Predicted effects of edits to a minibinder against ribosomal RNA large subunit methyltransferase H

The target is ribosomal RNA large subunit methyltransferase H from Thermotogota.

Target sequence: MNLEIYLTGKVKTKFILEGVEQYLKWIRPYHKIKITSFPLAGSTSANRDQIKKKEGERYLKALQNEKNVVVLHERGEELSSMEFATFIKKWQNSGTRKLIFIIGGPLGFSDNVLSQNWKKLSLSRMTFTHEMALLVLLEQLYRAETINRGMIYHY

Starting binder sequence: SKKKKEKRELKKKFLEVAADVGEKRGYTVIEYVSEDDSPLELLVFIDNEKDLKKFLKEVMREFKKQ

Here is the predicted structure of the unmutated complex.
């Protein structure tokens, strides 16, 4: 199953890039992952709702006609690592060729993104930067794979 | 200017080719894109010189076909 991750904001912090590279290397035998970063829509004069709407429109345009989209959202369904592994396995067993994750900008998602018939998950109630959210998602994707294959990583 | 537009179009084509080659060869690629989804920056994770040389050679070969 191919994985795609879309996020708002660049991935540039050194320790994040090192961690991202490590987990991508570990996931590579199991999943091909593509990561796309969109620019922030914020300017010094833009209001919060306009920024959210513009950033949301980027996801809607990029993902038009995509059904297998997971929105990482604080008010989404909360999952343990075991439940997340089950969730990933369910998609893989359904014959899904591509599963897409989206991570919003610092202001969150617009209503037009949240109104889509896309799955909403919460990996944590805590707030993370886009770079940390990416790193955590990749770590949990690797962890899910180790759980599903009975590997020693998740205790 | 026309020269700046041509330079941006050349960069876009090159980065698109580089991303496709990286994906084909099984490297992880991170794209930072413009509002029209054209690539502005590309990160390709390659961990040895031999693979880097093969990647660059293939990118140039595919880019010349454009």
């Amino acid at each position: 199953m191919n994985l795609e991750i879309y996020l708002t904001g660049k991935v540039k912090t050194k320790f994040i890039l090192e961690g991202v590279e490590q987990y991508l290397k570990w996931i590579r035998p199991y999943h091909k992952i593509k990561i796309t970063s969109f620019p922030l829509a914020g300017s010094t004069s833009a209001n919060r709702d306009q920024i959210k709407k513009k950033e949301g429109e980027r996801y809607l345009k990029a993902l038009q006609n995509e059904k297998n989209v997971v929105v990482l959202h604080e008010r989404g369904e909360e999952l343990s690592s075991m439940e997340f592994a089950t969730f990933i396995k369910k998609w893989q067993n359904s014959g899904t060729r591509k599963l897409i994750f989206i991570i919003g900008g610092p202001l969150g998602f617009s209503d037009n993104v949240l109104s889509q018939n896309w799955k909403k998950l919460s990996l944590s109630r805590m707030t993370f930067t886009h770079e940390m959210a990416l790193l955590v998602l990749l770590e949990q994707l690797y962890r899910a794979e180790t759980i599903n294959r009975g590997m020693i990583y998740h205790y | 200017s026309k020269k700046k537009k041509e330079k941006r179009e050349l960069k876009k084509k090159f980065l698109e080719v580089a991303a496709d080659v990286g994906e084909k060869r099984g490297y992880t690629v991170i794209e930072y894109v413009s509002e029209d989804d054209s690539p502005l920056e590309l990160l390709v994770f390659i961990d040895n010189e031999k693979d880097l040389k093969k990647f660059l050679k293939e990118v140039m070969r595919e880019f010349k076909k454009q």

All structures and binding outcomes described here are computational predictions, and none has been measured.

(1) Computed against the starting design, E16K+Y27F+V29I is positive for binding and becomes the running best. In the binder's first strand, Ile29 keeps the backbone hydrogen bond to target Ile35, and its larger side chain adds packing against target Lys34. Binder Glu31 gains a salt bridge to that lysine, while binder Asp47 loses one to target Lys25. Binder helix residue 16 makes no lasting contact and loop residue 27 only grazes the target, before and after. V29I is a plausible contributor, but its effect is not isolated.

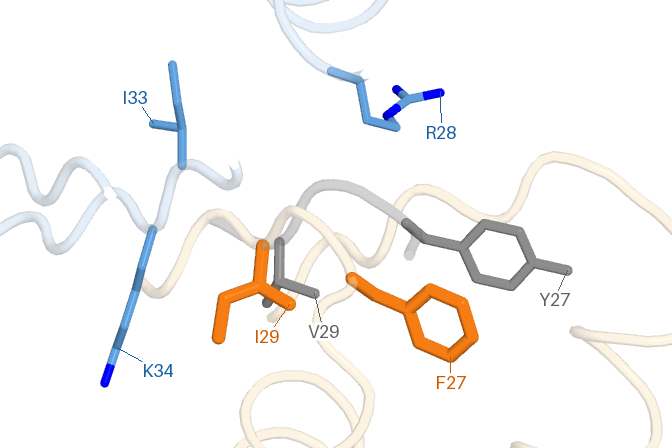
V29I and Y27F beside target Arg28, Ile33 and Lys34, with old side chains in gray, new ones in orange and target residues in blue. Each close-up shows one of several predicted models, with close polar atoms joined by dashes; only those that persist from model to model count as bonds in the text.

(2) Predicted binding to the target under T28S is improved, and the edit is carried forward. This binder loop residue still rests against target Leu24 but no longer against Ile33. Nearby, binder Gly26 gains a backbone hydrogen bond to target Arg28, and binder Phe27 now packs against the same arginine. Removing a methyl group may let the loop settle more comfortably.

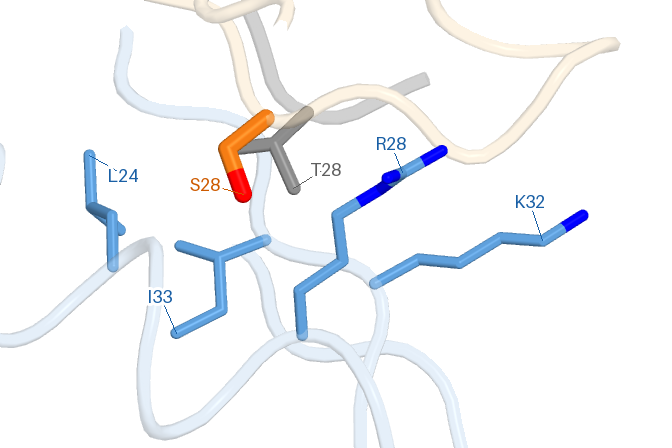
T28S with target Leu24, Arg28, Lys32 and Ile33.

(3) The G26W+E31S mutant loses much of its predicted affinity and is discarded. In the running best, loop residue Gly26 hydrogen-bonds to target Arg28, while strand residue Glu31 pairs with the target backbone and forms a salt bridge to target Lys34. The mutant cannot be placed reliably on the target, so its contacts are unknown. A bulky ring in place of flexible glycine, the lost charge, or both could be responsible.

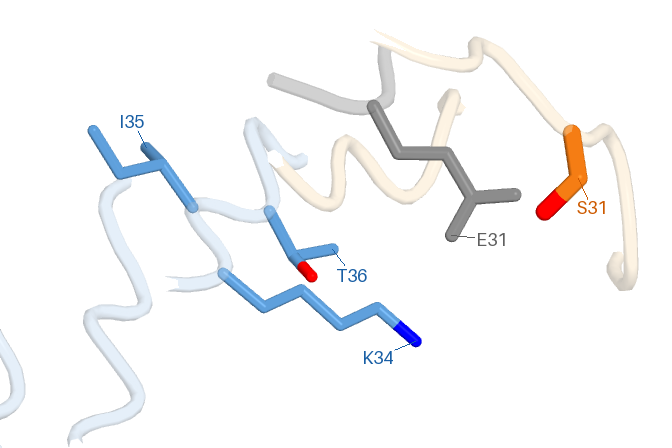
E31S laid onto the earlier design's pose, with target Lys34, Ile35 and Thr36.

(4) Modelled binding strength for the S34E mutant seems level with the running best, which stays unchanged. Binder loop residue Ser34 hydrogen-bonds through its backbone to target Arg58, whereas glutamate only brushes target Pro39 and Arg58. The added charge forms no salt bridge, which may be why it brings no benefit.

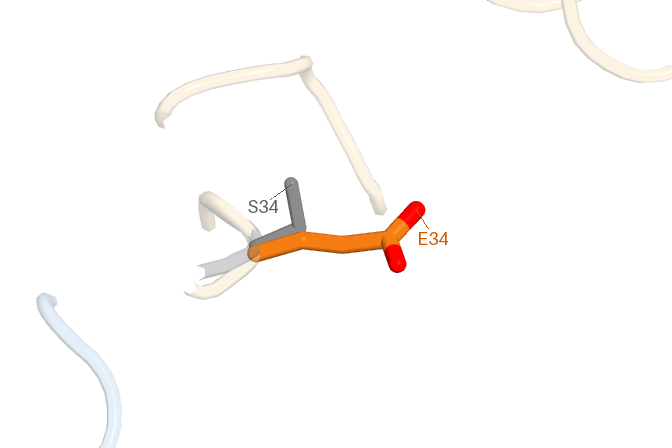
S34E, with no target residue close enough to be drawn.

(5) Mutant L43Q behaves in the prediction as a binder equivalent to the running best and is not kept. Leu43, in the binder's second strand, lies just within reach of target Leu17, and glutamine is similarly marginal against target Val11 and Leu17. Binder Tyr32 loses its packing with target Val11. The position seems peripheral enough to accept a polar side chain.

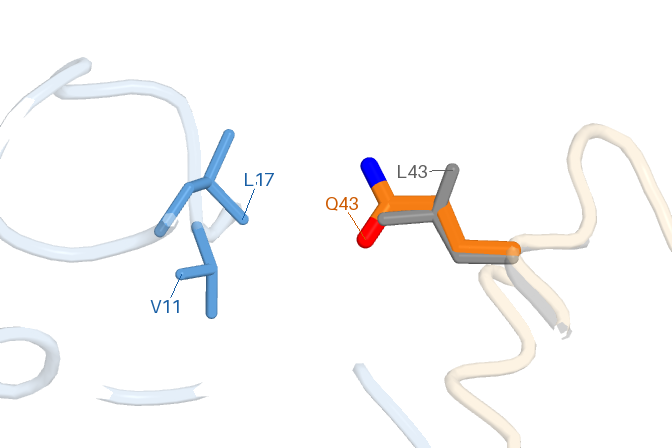
L43Q near target Val11 and Leu17.

(6) Swapping in I29L is expected to leave an equally good binder of the target, so binder Ile29 stays. Both isomers make backbone hydrogen bonds with target Ile33 and Ile35 and lie against target Lys34. Where the side chain branches appears to matter little at this strand position.

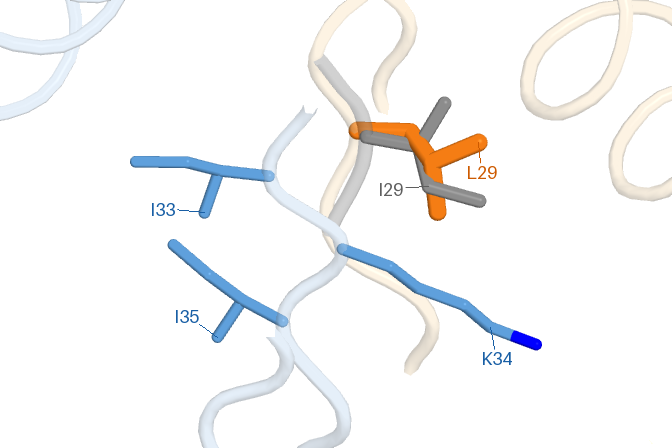
I29L alongside target Ile33, Lys34 and Ile35.

(7) Computed against the running best, R25E+S28M+E31D is negative for binding and is dropped. Binder helix residue 25 loses a faint contact with target Arg28, while binder Met28 spreads over target Leu24, Lys25 and Arg28. Binder Asp31 keeps its backbone pairing but lacks the salt bridge to target Lys34, presumably because aspartate is shorter. Binder Ile29 also loses contacts with target Ile33 and Lys34. These strand losses may outweigh salt bridges gained elsewhere, though no single edit can be blamed.

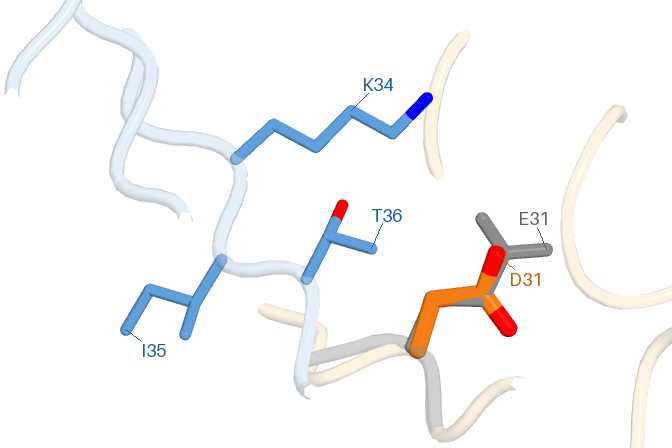
E31D with target Lys34, Ile35 and Thr36.

(8) Predicted binding under D47E is preserved, and the edit is not adopted. Either acid at this binder loop position forms a salt bridge with target Arg28. The longer glutamate also leans on target Lys25 without evident benefit, suggesting that charge counts for more than length here.

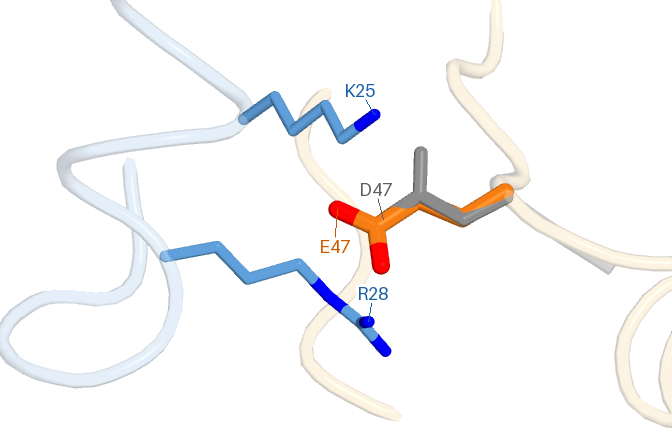
D47E beside target Lys25 and Arg28.

(9) The S34E+D47L mutant loses predicted affinity and is set aside. Binder Glu34 here retains the backbone hydrogen bond to target Arg58. Binder Leu47 packs against target Lys25 and Arg28 but cannot form the salt bridge that aspartate makes to the arginine. Since S34E alone is neutral, D47L is the likelier cause: nonpolar contact seems a poor substitute for charge pairing on this basic patch.

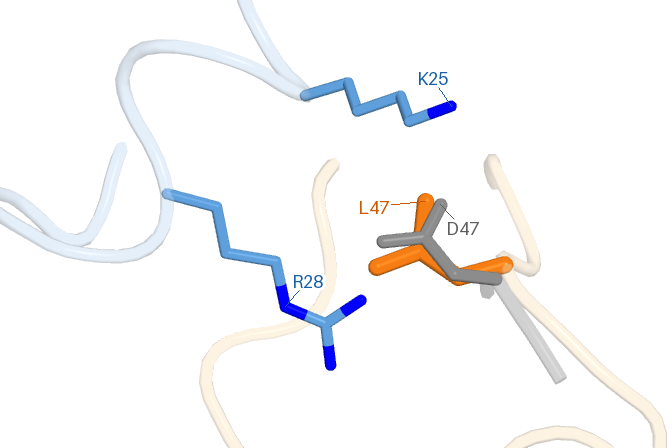
D47L beside target Lys25 and Arg28.

(10) Computed binding strength for V33I+D37E+F45L seems level with the running best, and none of the edits is kept. Binder Ile33 reproduces valine's packing with target Thr36 and Phe38 and its backbone bond to target Ser37. In the binder's loops, Glu37 keeps the salt bridge to target Lys61 but loses that to Arg58, and Leu45 covers target Glu21 and Leu24 as phenylalanine does. These conservative edits may each be neutral or may offset one another.

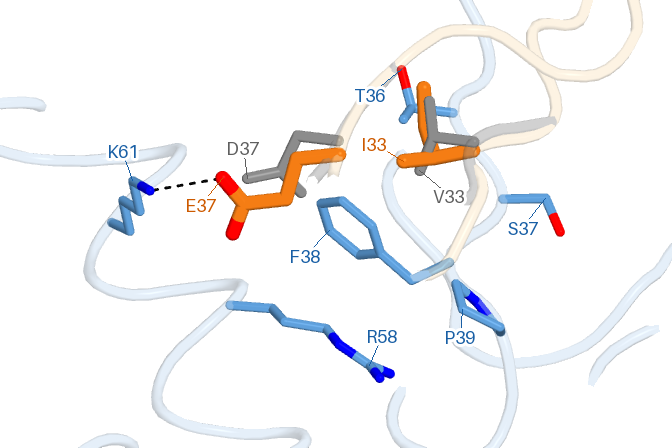
V33I and D37E with target Thr36, Ser37, Phe38, Pro39, Arg58 and Lys61.

(11) Mutant V33L behaves as an improved binder in the prediction and becomes the running best. Like valine, leucine at this binder strand position sits against target Thr36 and Phe38 and pairs with the backbone of target Ser37. The unchanged contacts do not explain the gain, although leucine's longer reach may fill the site better.

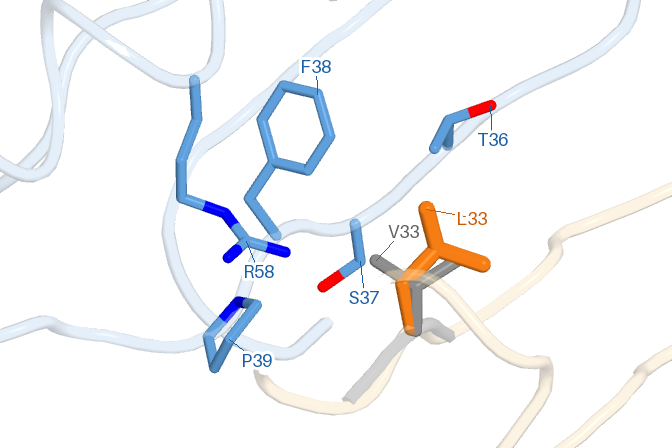
V33L with target Thr36, Ser37, Phe38, Pro39 and Arg58.

(12) Swapping in E23R is predicted to leave a weaker binder, so the edit is rejected. Glu23, in the binder's first helix, lies along target Lys34 and forms a salt bridge with it. Arginine keeps the packing but sets a positive charge beside the lysine. Attraction turning to repulsion probably accounts for the loss.

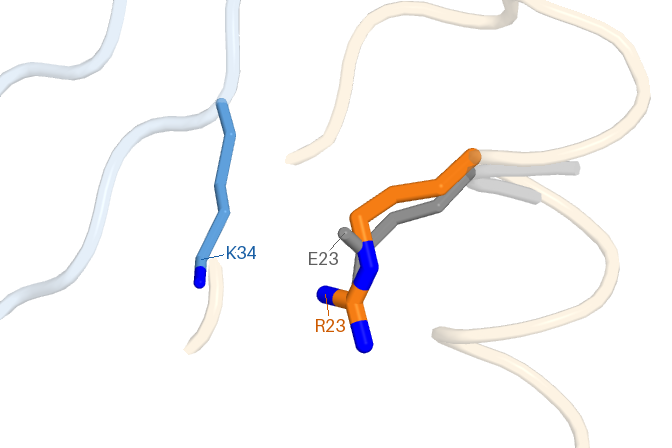
E23R next to target Lys34.

(13) Computed against the running best, E23R+E35Y is negative for binding and is not carried forward. Binder Arg23 again puts a like charge near target Lys34. Binder loop residue 35 keeps its backbone bond to target Arg58 and, as tyrosine, adds packing with target Pro39 and a hydrogen bond to the backbone of target Leu40. Binder Ile29 meanwhile loses contacts with target Lys34 and Ile35. The tyrosine apparently cannot make up for the charge reversal.

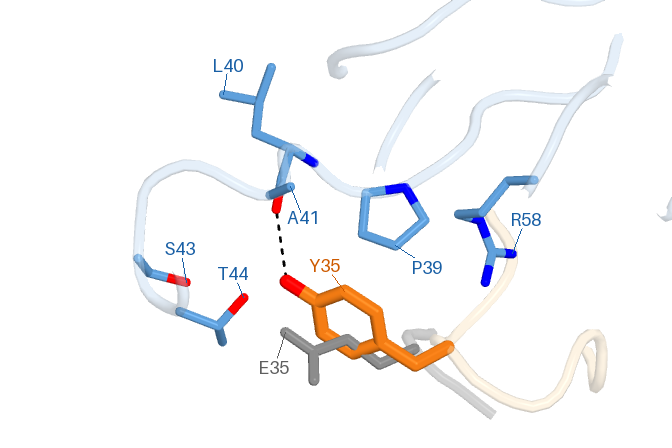
E35Y with nearby target residues, including Pro39, Leu40 and Arg58.

(14) Modelled binding under I30M is improved, making this mutant the running best. Binder strand residue Ile30 contacts target Ile35, and the longer, more flexible methionine reaches target Val11 as well. Binder Glu23 and Ser28 gain hydrogen bonds to target Lys32 and Ile33, respectively, while binder Gly26 lets go of target Arg28 and binder Tyr32 of target Val11. Better filling of a hydrophobic patch is a reasonable explanation, though these neighbouring shifts may contribute.

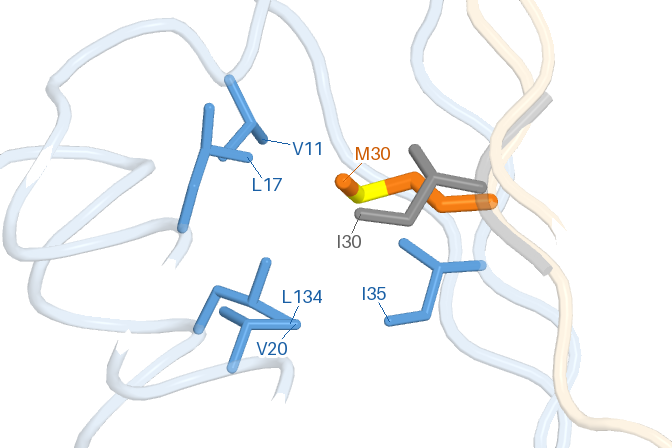
I30M among target Val11, Leu17, Val20, Ile35 and Leu134.

(15) The R25K+S34M mutant keeps its predicted affinity, and the running best stands. Neither arginine nor lysine at binder helix position 25 engages the target consistently. Binder Met34 makes the same hydrogen bond to target Arg58 as serine. That bond uses the binder's backbone, which may explain the tolerance for different side chains.

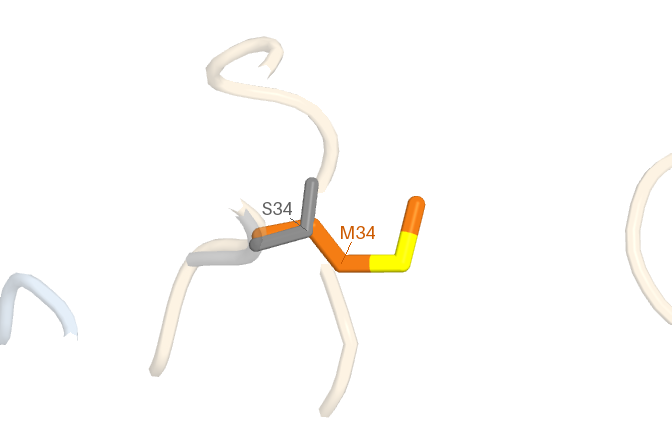
S34M, with no target residue near enough to be shown.

(16) Predicted binding strength for E23Y+E31N+L43F seems far lower than for the running best, and the mutant is discarded. Binder Tyr23 lies across target Asn2, Lys32, Ile33 and Lys34, and binder Asn31 keeps its backbone pairing, but both salt bridges to target Lys34 are gone. Binder Ser28 and Ile29 also lose their hydrogen bonds to target Ile33, while binder residue 43 remains marginal. Removing the acids around the lysine is the likeliest cause, although the edits are not separated.

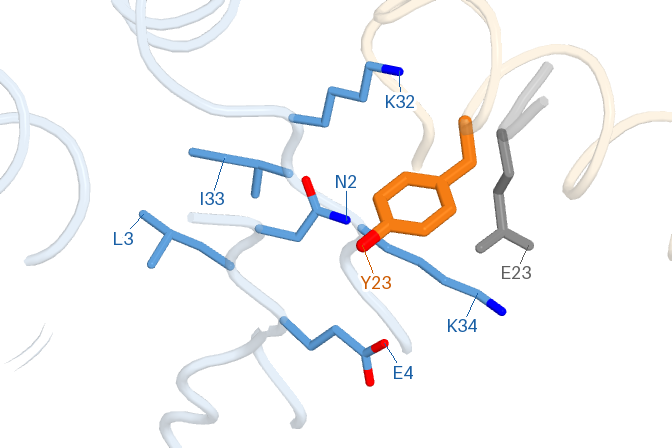
E23Y with nearby target residues, including Asn2, Lys32, Ile33 and Lys34.

(17) Mutant E41Y+D47R is modelled as a severely compromised binder and is rejected. In the binder's second strand, Tyr41 replaces a salt bridge to target Lys10 with packing alone. Binder Arg47 replaces the salt bridge to target Arg28 with a close approach of like charges. Both edits remove an acid facing a basic residue, and either or both may drive the large loss.

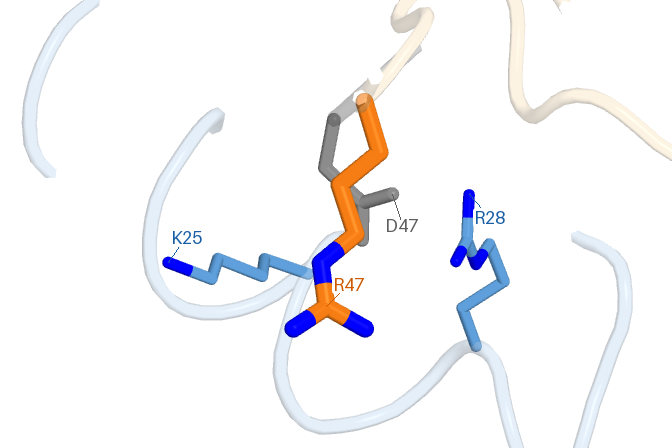
D47R beside target Lys25 and Arg28.

(18) Swapping in E23R+F27L+L43I is expected to weaken binding, and the running best is retained. Binder Arg23 gives up the salt bridge to target Lys34 and the backbone bond to target Lys32. Binder Leu27 only skims target Arg28, where phenylalanine packs, and binder Ile43 stays at the fringe of target Leu17. The like charge beside the lysine could be explanation enough, since E23R is unfavorable alone.

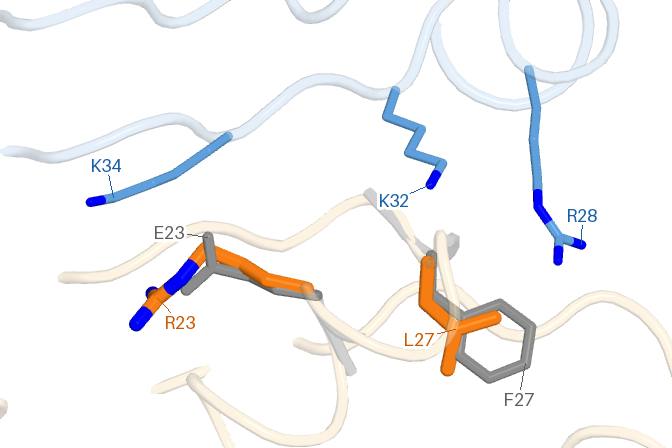
E23R and F27L with target Arg28, Lys32 and Lys34.

(19) Computed against the running best, F45Y+V59T is positive for binding, and both edits are kept. Binder Tyr45 covers target Glu21 and Leu24 just as phenylalanine does, and residue 59, in the binder's second helix, has no persistent target contact in either form. Binder Phe27 and Asp51 lose contacts with target Arg28. A hydroxyl may suit the partly polar surface under the tyrosine, but the contacts do not account for the gain, and neither edit is tested alone.

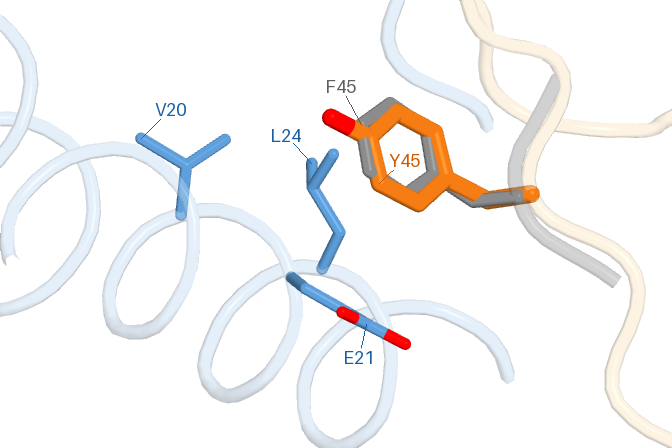
F45Y with target Val20, Glu21 and Leu24.

Mutant 19 is the best design overall. It carries E16K+Y27F+T28S+V29I+I30M+V33L+F45Y+V59T, has a confidently modelled interface and is predicted to bind far better than the starting design.

Final binder sequence: SKKKKEKRELKKKFLKVAADVGEKRGFSIMEYLSEDDSPLELLVYIDNEKDLKKFLKETMREFKKQ

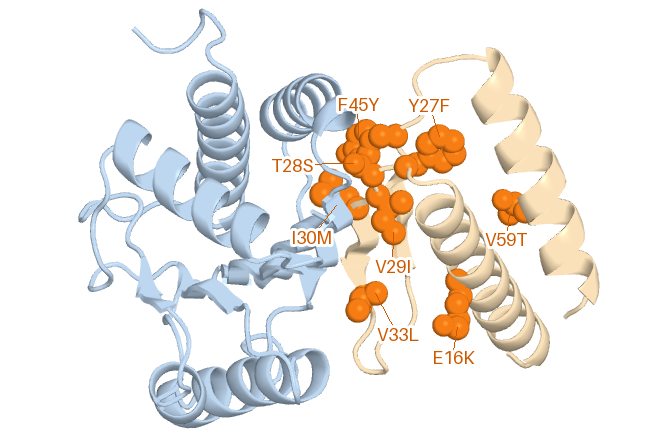
The final complex, with the target in pale blue, the binder in pale orange and side chains that differ from the start as orange spheres.

The predictions favor a binder whose strand, residues 29 to 33, pairs backbone to backbone with target Ile33, Ile35 and Ser37 and adds well-fitted hydrophobic side chains. These are isoleucine or leucine at binder position 29 against target Lys34, methionine at 30 reaching target Val11 and Ile35, and leucine at 33 over target Thr36 and Phe38. Binder Tyr32, never edited, lies against target Lys10, Ser37 and Pro39. Beside target Leu24, serine is preferred to threonine at binder position 28, and tyrosine at 45 is favored at least in combination with V59T.

Around that strand, the predictions favor acids facing the target's basic residues: binder Glu23 and Glu31 at target Lys34, aspartate or glutamate at binder position 47 for target Arg28, and binder Glu41 at target Lys10. The evidence is most direct for binder positions 23 and 47, while that for 31 and 41 rests on combined edits. In the final model, binder Glu35 and Asp37 also pair with target Arg58, and the latter with target Lys61. Binder positions 34 and 43 tolerate substitution with no predicted gain. The changes to avoid are positive charges at binder positions 23 and 47, neutral replacements for the acids at 23, 31, 41 and 47 even where they add packing, and, less certainly, a shorter acid at 31 or a bulky residue in place of binder Gly26.